User: The target is a Hedgehog/Intein (Hint) domain-containing protein from Rhodobacterales: MDLETNTAGAAAGGARVDTTQEVTGFCAGTSLMTMDGELPVEHLGAGDRIITRDSGMAVLREVRVRDVELTPIRIKAGSLGHTRPDRDMLIAPDALVHIRDWRAEAMFGARAAMVPARRLIDGEFISPAARTTARVYDLVFDRQHVLYADGLEVASAAV

The starting binder is this nanobody: EVQLVESGGGVVQPGGSLRLSCAASGFTFNFFIMYWYRQAAGIERELIARILMTGSTFYVDSVKGRFTISRDNSENTMYLQMNSLRAEDTGLYYCAKEGTEDSFDYLDIWGQGTLVTVSS

Structure prediction before any mutation:
Amino acid sequence: MDLETNTAGAAAGGARVDTTQEVTGFCAGTSLMTMDGELPVEHLGAGDRIITRDSGMAVLREVRVRDVELTPIRIKAGSLGHTRPDRDMLIAPDALVHIRDWRAEAMFGARAAMVPARRLIDGEFISPAARTTARVYDLVFDRQHVLYADGLEVASAAV
Amino acid sequence: EVQLVESGGGVVQPGGSLRLSCAASGFTFNFFIMYWYRQAAGIERELIARILMTGSTFYVDSVKGRFTISRDNSENTMYLQMNSLRAEDTGLYYCAKEGTEDSFDYLDIWGQGTLVTVSS
């Protein structure tokens, strides 16, 4: 009499709440809006002045770089409202994306939400890319910010 | 309180020009990206241009080459120079700032709009 399908995260207890390693951060080739122009994430370093949605300019404290195996999410240009993102992009599946189009109301009954990219998959405009090993950049500030990554609003590393 | 006040709208003939202004207050203007949207009757607002605090600009194809967005950070004011106006440019023009909060209330903040009418 097992009436319940295992639902990751929501129904987990004890050892079955083993944290799957979250894959966040910015994939190589992603362009960030900065005070010095739109720059690839791999060109950023401590002291760089990054444009944020929530706070205007913020100073980057640290960039942490790692190679990870992941299934990136491909997001087609313009698919998330307000002509965002500016171009087709790849994003880490657990990166938090700010949404404020019809999806926020449909998914959460809210006018806006921060949502893992994997939750936005629709099979048409937002879909998984091929599994690969990619270089991922964590952008660390004194506080978490919402950055513009290829025009999409994406959270920086948790502090 | 964040406030955005548009001005400079009016009635103009096709081929004419208008310059819109957006006076901003209640936030550190030079730290934020600013936007112009327009809304024709019965249509959702559409982005037409944006300008970074650095002066870098983006335009949608329908206005590229005819409209110029600019900002004066010392006066907390953004501008839209509209040249070669066409009938399809008629609508309410809004300036916008994306909202800032530590919560999920990152809603856009809009002005009241200024009406542009292009008619012969």

How does it sit on the target?

Advisor: The predictions cannot place it reliably, so its contacts are unknown. All structures and binding outcomes here are computed, not measured. Residues are numbered sequentially along each chain, without an antibody numbering scheme.

User: Would T100Q/F104L, in the binder's CDR3 loop, make it better?

Advisor: Probably not; predicted binding looks worse. The pair lengthens a polar side chain and removes an aromatic ring, but there are no dependable contacts to explain the drop.

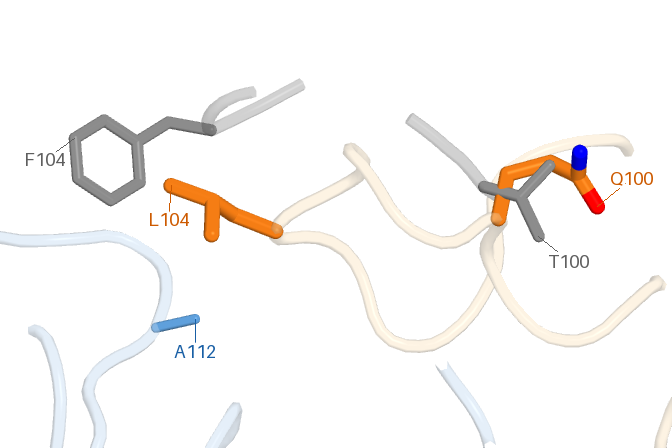
T100Q/F104L is shown with target A112, with old side chains in gray, new ones in orange and target residues in blue. Throughout, dashed lines are the polar contacts of just the one model drawn; the text counts only contacts that most of the models share.

User: Relative to the start, is F32L/Y106P, in CDR1 and CDR3, a tighter or a looser binder?

Advisor: Looser, by prediction. Two aromatic rings go and proline restricts the backbone, though the placement is too uncertain to say which matters.

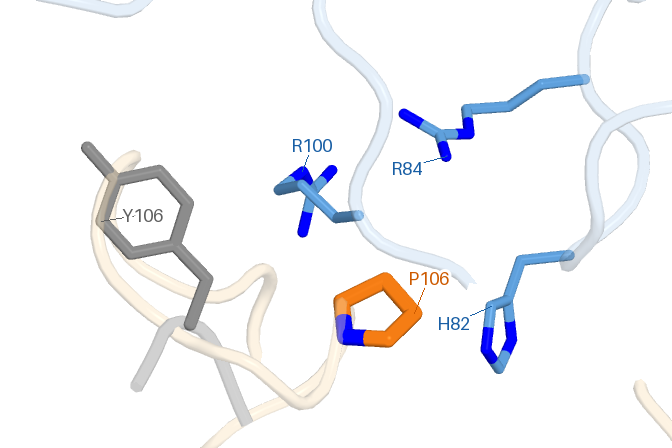
Y106P is shown with target H82, R84 and R100.

User: Would F32L alone be a gain or a loss?

Advisor: A predicted loss. The pose remains unresolved, but this single replacement suggests that leucine cannot stand in for the larger, flat ring.

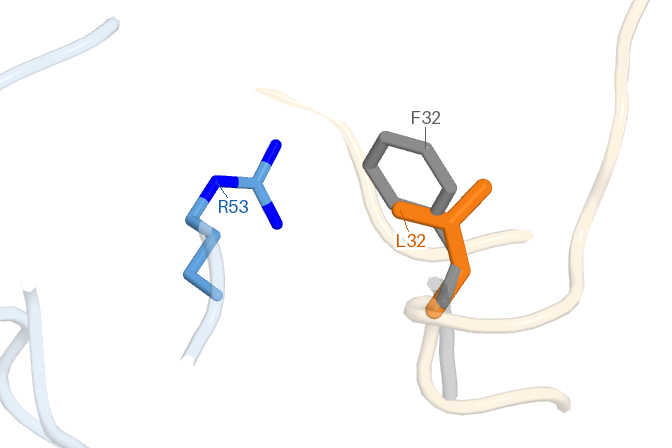
F32L is shown with target R53.

User: Would E98K/F104P/L107F, all in CDR3, strengthen the grip?

Advisor: No, it weakens the modelled grip. A charge reversal, a stiffer backbone and a new aromatic ring arrive together, and their effects cannot be separated.

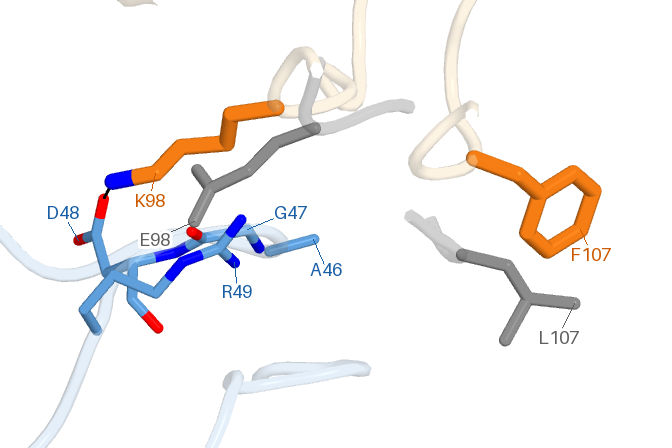
E98K and L107F are shown with target A46, G47, D48 and R49.

User: Is binding enhanced by M53I, in CDR2?

Advisor: No, it is expected to diminish. Flexible methionine becomes a branched, still hydrophobic residue, with no trustworthy pose to show why that hurts.

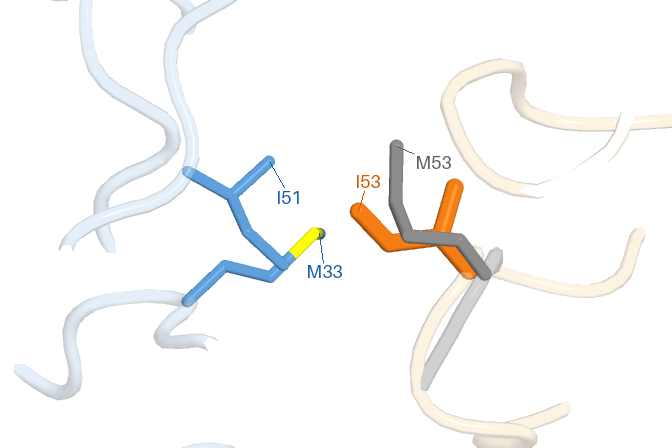
M53I is shown with target M33 and I51.

User: How would you describe the impact of F31Y/T100R/Y106Q, spanning CDR1 and CDR3?

Advisor: Negligible, most likely. Adding a hydroxyl and a positive charge while trading a ring for an amide leaves predicted binding about level and the placement unsettled.

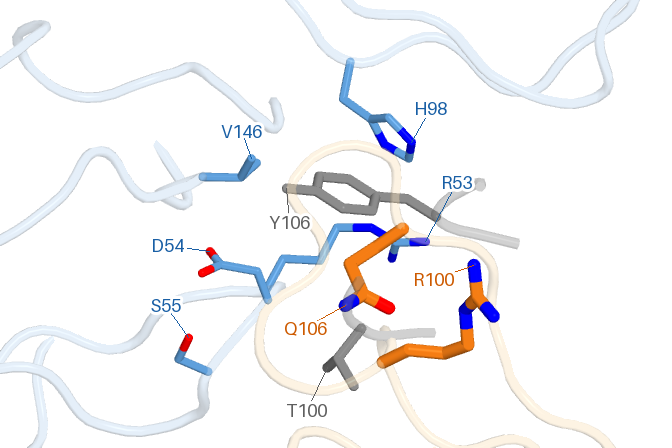
T100R and Y106Q are shown with target R53, D54, H98 and V146.

User: Would R50L/G99W/L107W make the binder better?

Advisor: Probably not; it looks worse in the predictions. CDR2 loses a charge and CDR3 gains two bulky rings, again without interpretable contacts. The start remains the current lead.

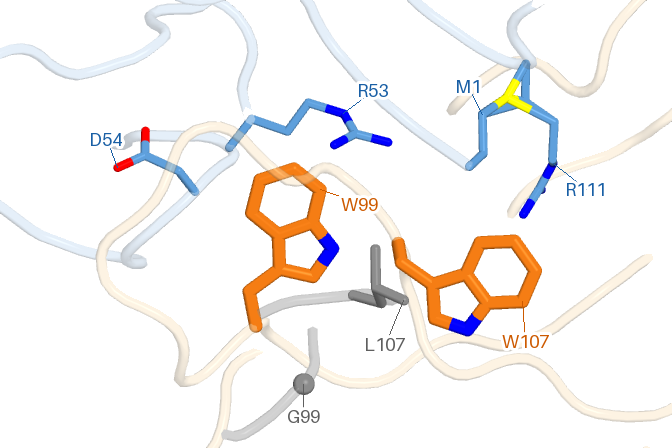
G99W and L107W are shown with target R53, D54 and R111.

User: Is F29E/M53I/E101G, with one replacement in each CDR, tighter or looser than the current lead?

Advisor: Far tighter, by prediction, and it becomes the current lead, with a well-defined pose. Binder I53 rests against target M35, binder G101 grazes target D54, and binder E29 has no consistent partner. Removing the binder's E101 may relieve repulsion from that aspartate. Still, M53I alone looks worse, and no single replacement can take the credit.

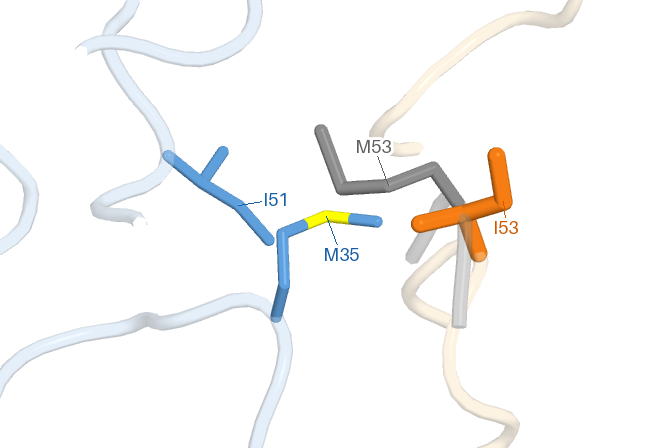
M53I is shown with target M35 and I51.

User: Would adding F104P be a gain or a loss?

Advisor: Binder F104 only brushes target H98. Replacing it is a predicted gain, and is carried forward. The proline makes no lasting contact itself, but neighbouring D105 gains a backbone hydrogen bond to target H98. Proline may favor a useful CDR3 shape here; the losing design that also contains it has a different background and two other replacements.

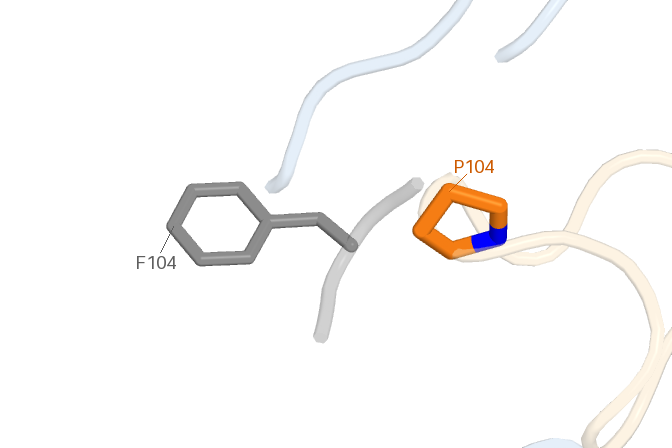
F104P is shown with the old binder overlaid on the new pose and no target residue close enough to draw.

User: Would T100F strengthen the binder's hold?

Advisor: Binder T100 lies against target R53, and no, the replacement weakens the predicted hold. The ring spreads across target R53, D54, S55 and G56, but binder Y106 stops packing against target R53 and D54, and binder D105 loses its new hydrogen bond. The extra bulk seems to displace more useful contacts.

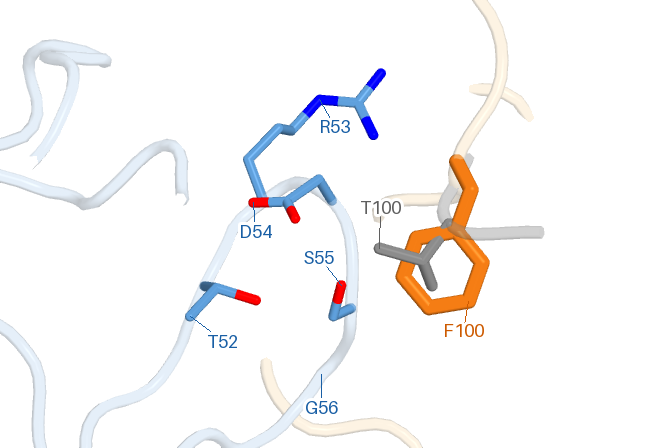
T100F is shown with target R53, D54, S55 and G56.

User: Is binding enhanced by E98R/D108E, in CDR3?

Advisor: Binder E98 lightly touches target R53 and Y148, while binder D108 forms salt bridges with target R53 and R100. Predicted binding is greatly diminished, and the pose becomes uncertain. An added arginine may be repelled by this positive patch, and the longer glutamate may fit the bridges poorly.

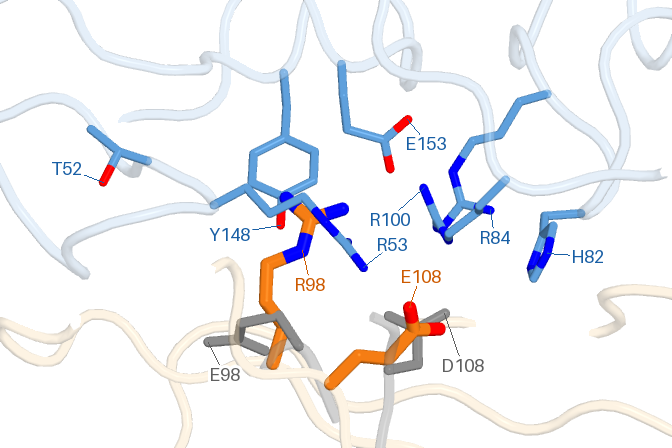
E98R/D108E is overlaid on the earlier pose with target R53, R100, Y148 and E153.

User: What impact would I53F/L107Y have?

Advisor: Binder I53 meets target M35, and binder L107 leans on target R100 and R111. The predicted impact is strongly negative. Binder F53 still reaches the methionine, but the tyrosine keeps only target R111, and the backbone bond from binder D105 to target H98 disappears. Either ring may be too bulky, though these modest changes hardly explain so large a drop.

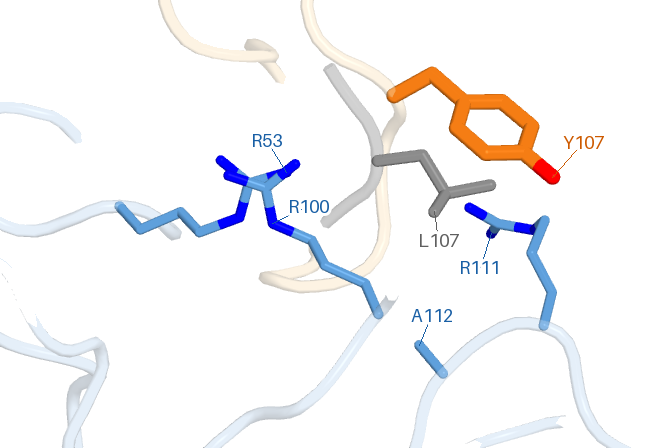
L107Y is shown with target R53, R100, R111 and A112.

User: Would F32V/T100R make the binder better?

Advisor: Binder F32 nestles among target M35, I51, G56 and M57, and binder T100 contacts target R53. Probably not; modelled binding looks far worse. Valine reaches only target I51, the arginine merely skims target R53, and hydrogen bonds to target H82 and E38 are lost elsewhere. An underfilled hydrophobic patch would agree with the F32L result, although T100R may contribute.

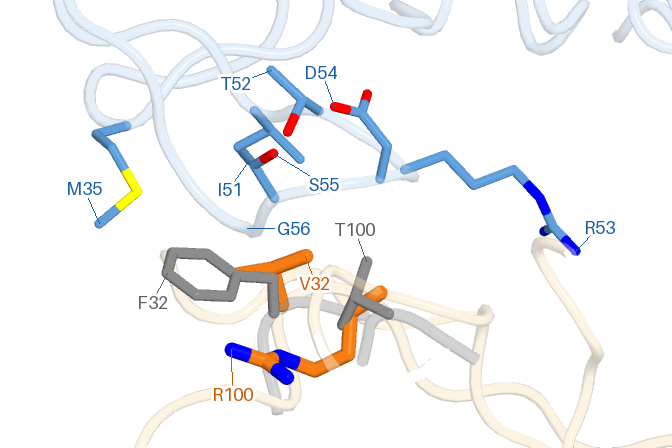
F32V/T100R is shown with target M35, I51, R53 and G56.

User: Is T54E/Y106S, in CDR2 and CDR3, tighter or looser than the current lead?

Advisor: Binder T54 touches target M35. Binder Y106 covers target R53, D54, H98 and V146, with a backbone hydrogen bond to that arginine. The design is predicted to be tighter and becomes the current lead.

Binder E54 now lies against target D36 and G37, and binder S106 keeps the backbone bond. Binder P104 occupies the tyrosine's former patch and adds its own backbone bond to target R53, while binder I33 and L52 gain packing on target M33 and G37, respectively. Some contacts go, including binder L107's with target R100. The small serine may let the loop settle better, but neither replacement is tested alone.

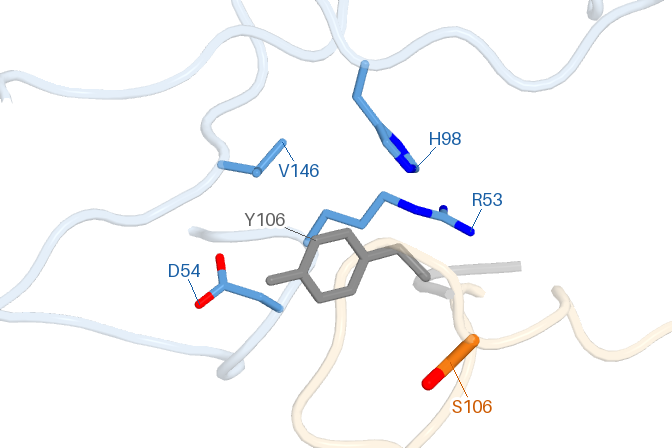
Y106S is shown with target R53, D54, H98 and V146.

User: Would L52K/S106G be a gain or a loss?

Advisor: Binder L52, in CDR2, sits on target M33 and G37, and binder S106 bonds to target R53. This is a large predicted loss, leaving no reliable pose. Lysine may put a charge where a nonpolar group belongs, and glycine may loosen CDR3.

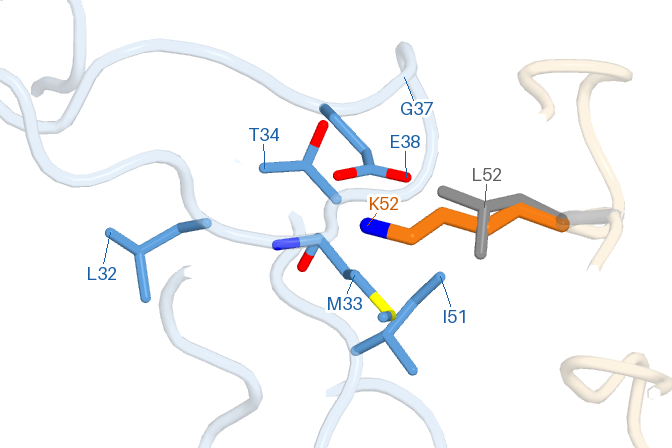
L52K is overlaid on the earlier pose with target M33, G37, E38 and I51.

User: Would G101R/D108W strengthen the grip?

Advisor: Binder G101 just reaches target D54, and binder D108 bridges target R53 and R100. No, the computed grip weakens sharply. The new arginine still hardly meets target D54, the tryptophan trades the salt bridges for contact with target H82, and binder P104 loses much of its packing. Binder E98 picks up a bridge to target R100 but sits near the target's negative E153. Losing the binder's aspartate is a plausible cause, though it is not isolated.

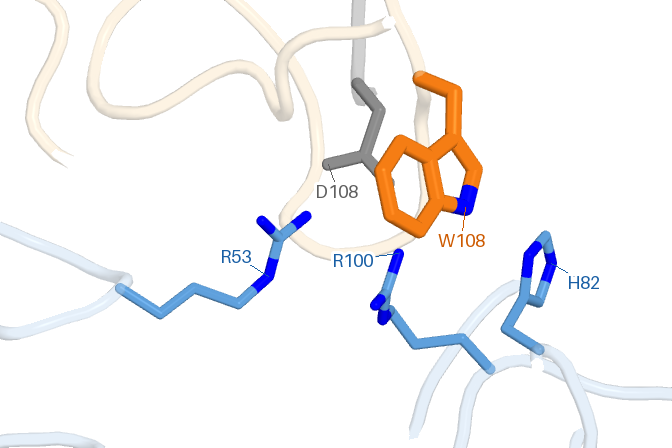
D108W is shown with target R53, H82 and R100.

User: Is binding enhanced by I33V/Y35I/L52S, in CDR1 and CDR2?

Advisor: Binder I33 presses on target M33, I51 and Y148, binder Y35 grazes target R84 and Y148, and binder L52 covers target M33 and G37. No, expected binding is much diminished. The pose shifts, the valine only brushes target R53, and the other two have no stable partners. Shrinking all three probably removes too much hydrophobic surface.

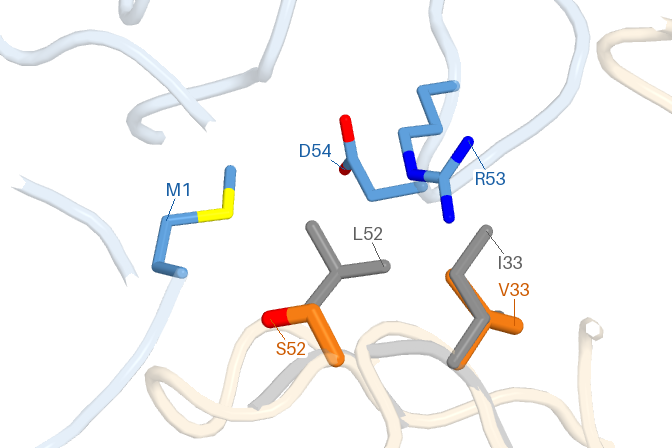
I33V and L52S are shown with target M1, R53 and D54.

User: How would you describe the impact of P104D?

Advisor: Binder P104 fits against target R53, D54, H98 and V146, with a backbone bond to the arginine. The predicted impact is negative, most likely. Aspartate forms a salt bridge with target R111 but leaves that patch. Binder D105 loses its hydrogen bonds to target H98 and R111, and binder L107 loses its packing on the latter. The new charge pair apparently cannot repay the rearranged loop.

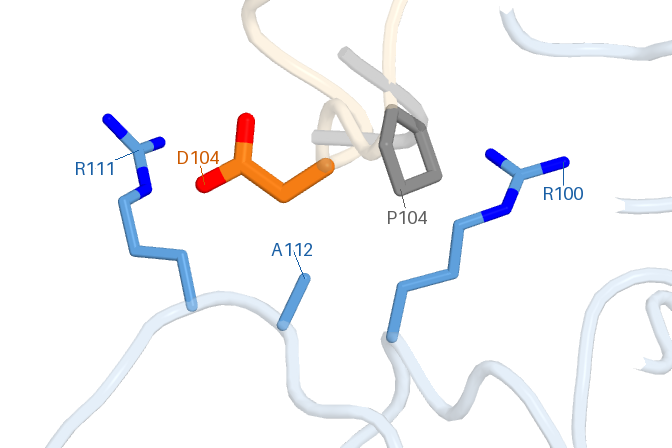
P104D is shown with target R100, R111 and A112.

User: Which design is best overall?

Advisor: The one carrying F29E/M53I/T54E/E101G/F104P/Y106S, which has a confidently modelled interface and is predicted to bind far better than the start: EVQLVESGGGVVQPGGSLRLSCAASGFTENFFIMYWYRQAAGIERELIARILIEGSTFYVDSVKGRFTISRDNSENTMYLQMNSLRAEDTGLYYCAKEGTGDSPDSLDIWGQGTLVTVSS

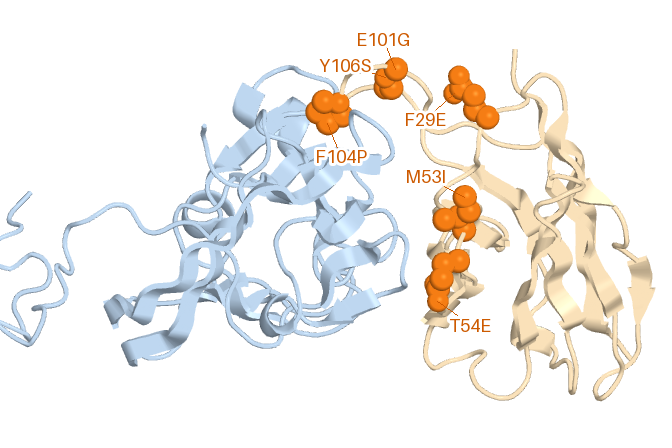
The whole complex shows the target in pale blue and the binder in pale orange, with side chains that differ from the start as orange spheres.

User: What does this target want from a binder?

Advisor: The predictions favor hydrophobic cover over target M33, M35 and I51, supplied by the binder's aromatic F32 and aliphatic I33, L52 and I53. Nearby, binder R50 forms salt bridges with target E38 and D86. Binder E54 and F58 add packing on target loops, while framework residues Y37 and L47 meet target H82 and T83.

Around the target's arginines, they favor an acidic, well-shaped CDR3. Binder D108 pairs with target R53 and R100, binder P104 and S106 make backbone bonds to target R53, binder D105 bonds to target H98 and R111, and binder L107 rests on that last arginine.

On the binder, they disfavor shrinking F32, putting phenylalanine at 100, or exchanging P104 for aspartate. Judging only from combined replacements, they also disfavor smaller or charged residues in the I33 and L52 cluster, aromatic rings at 53 and 107, and disturbing D108. A new contact tends to be a poor trade when it costs the packing and hydrogen bonds around it.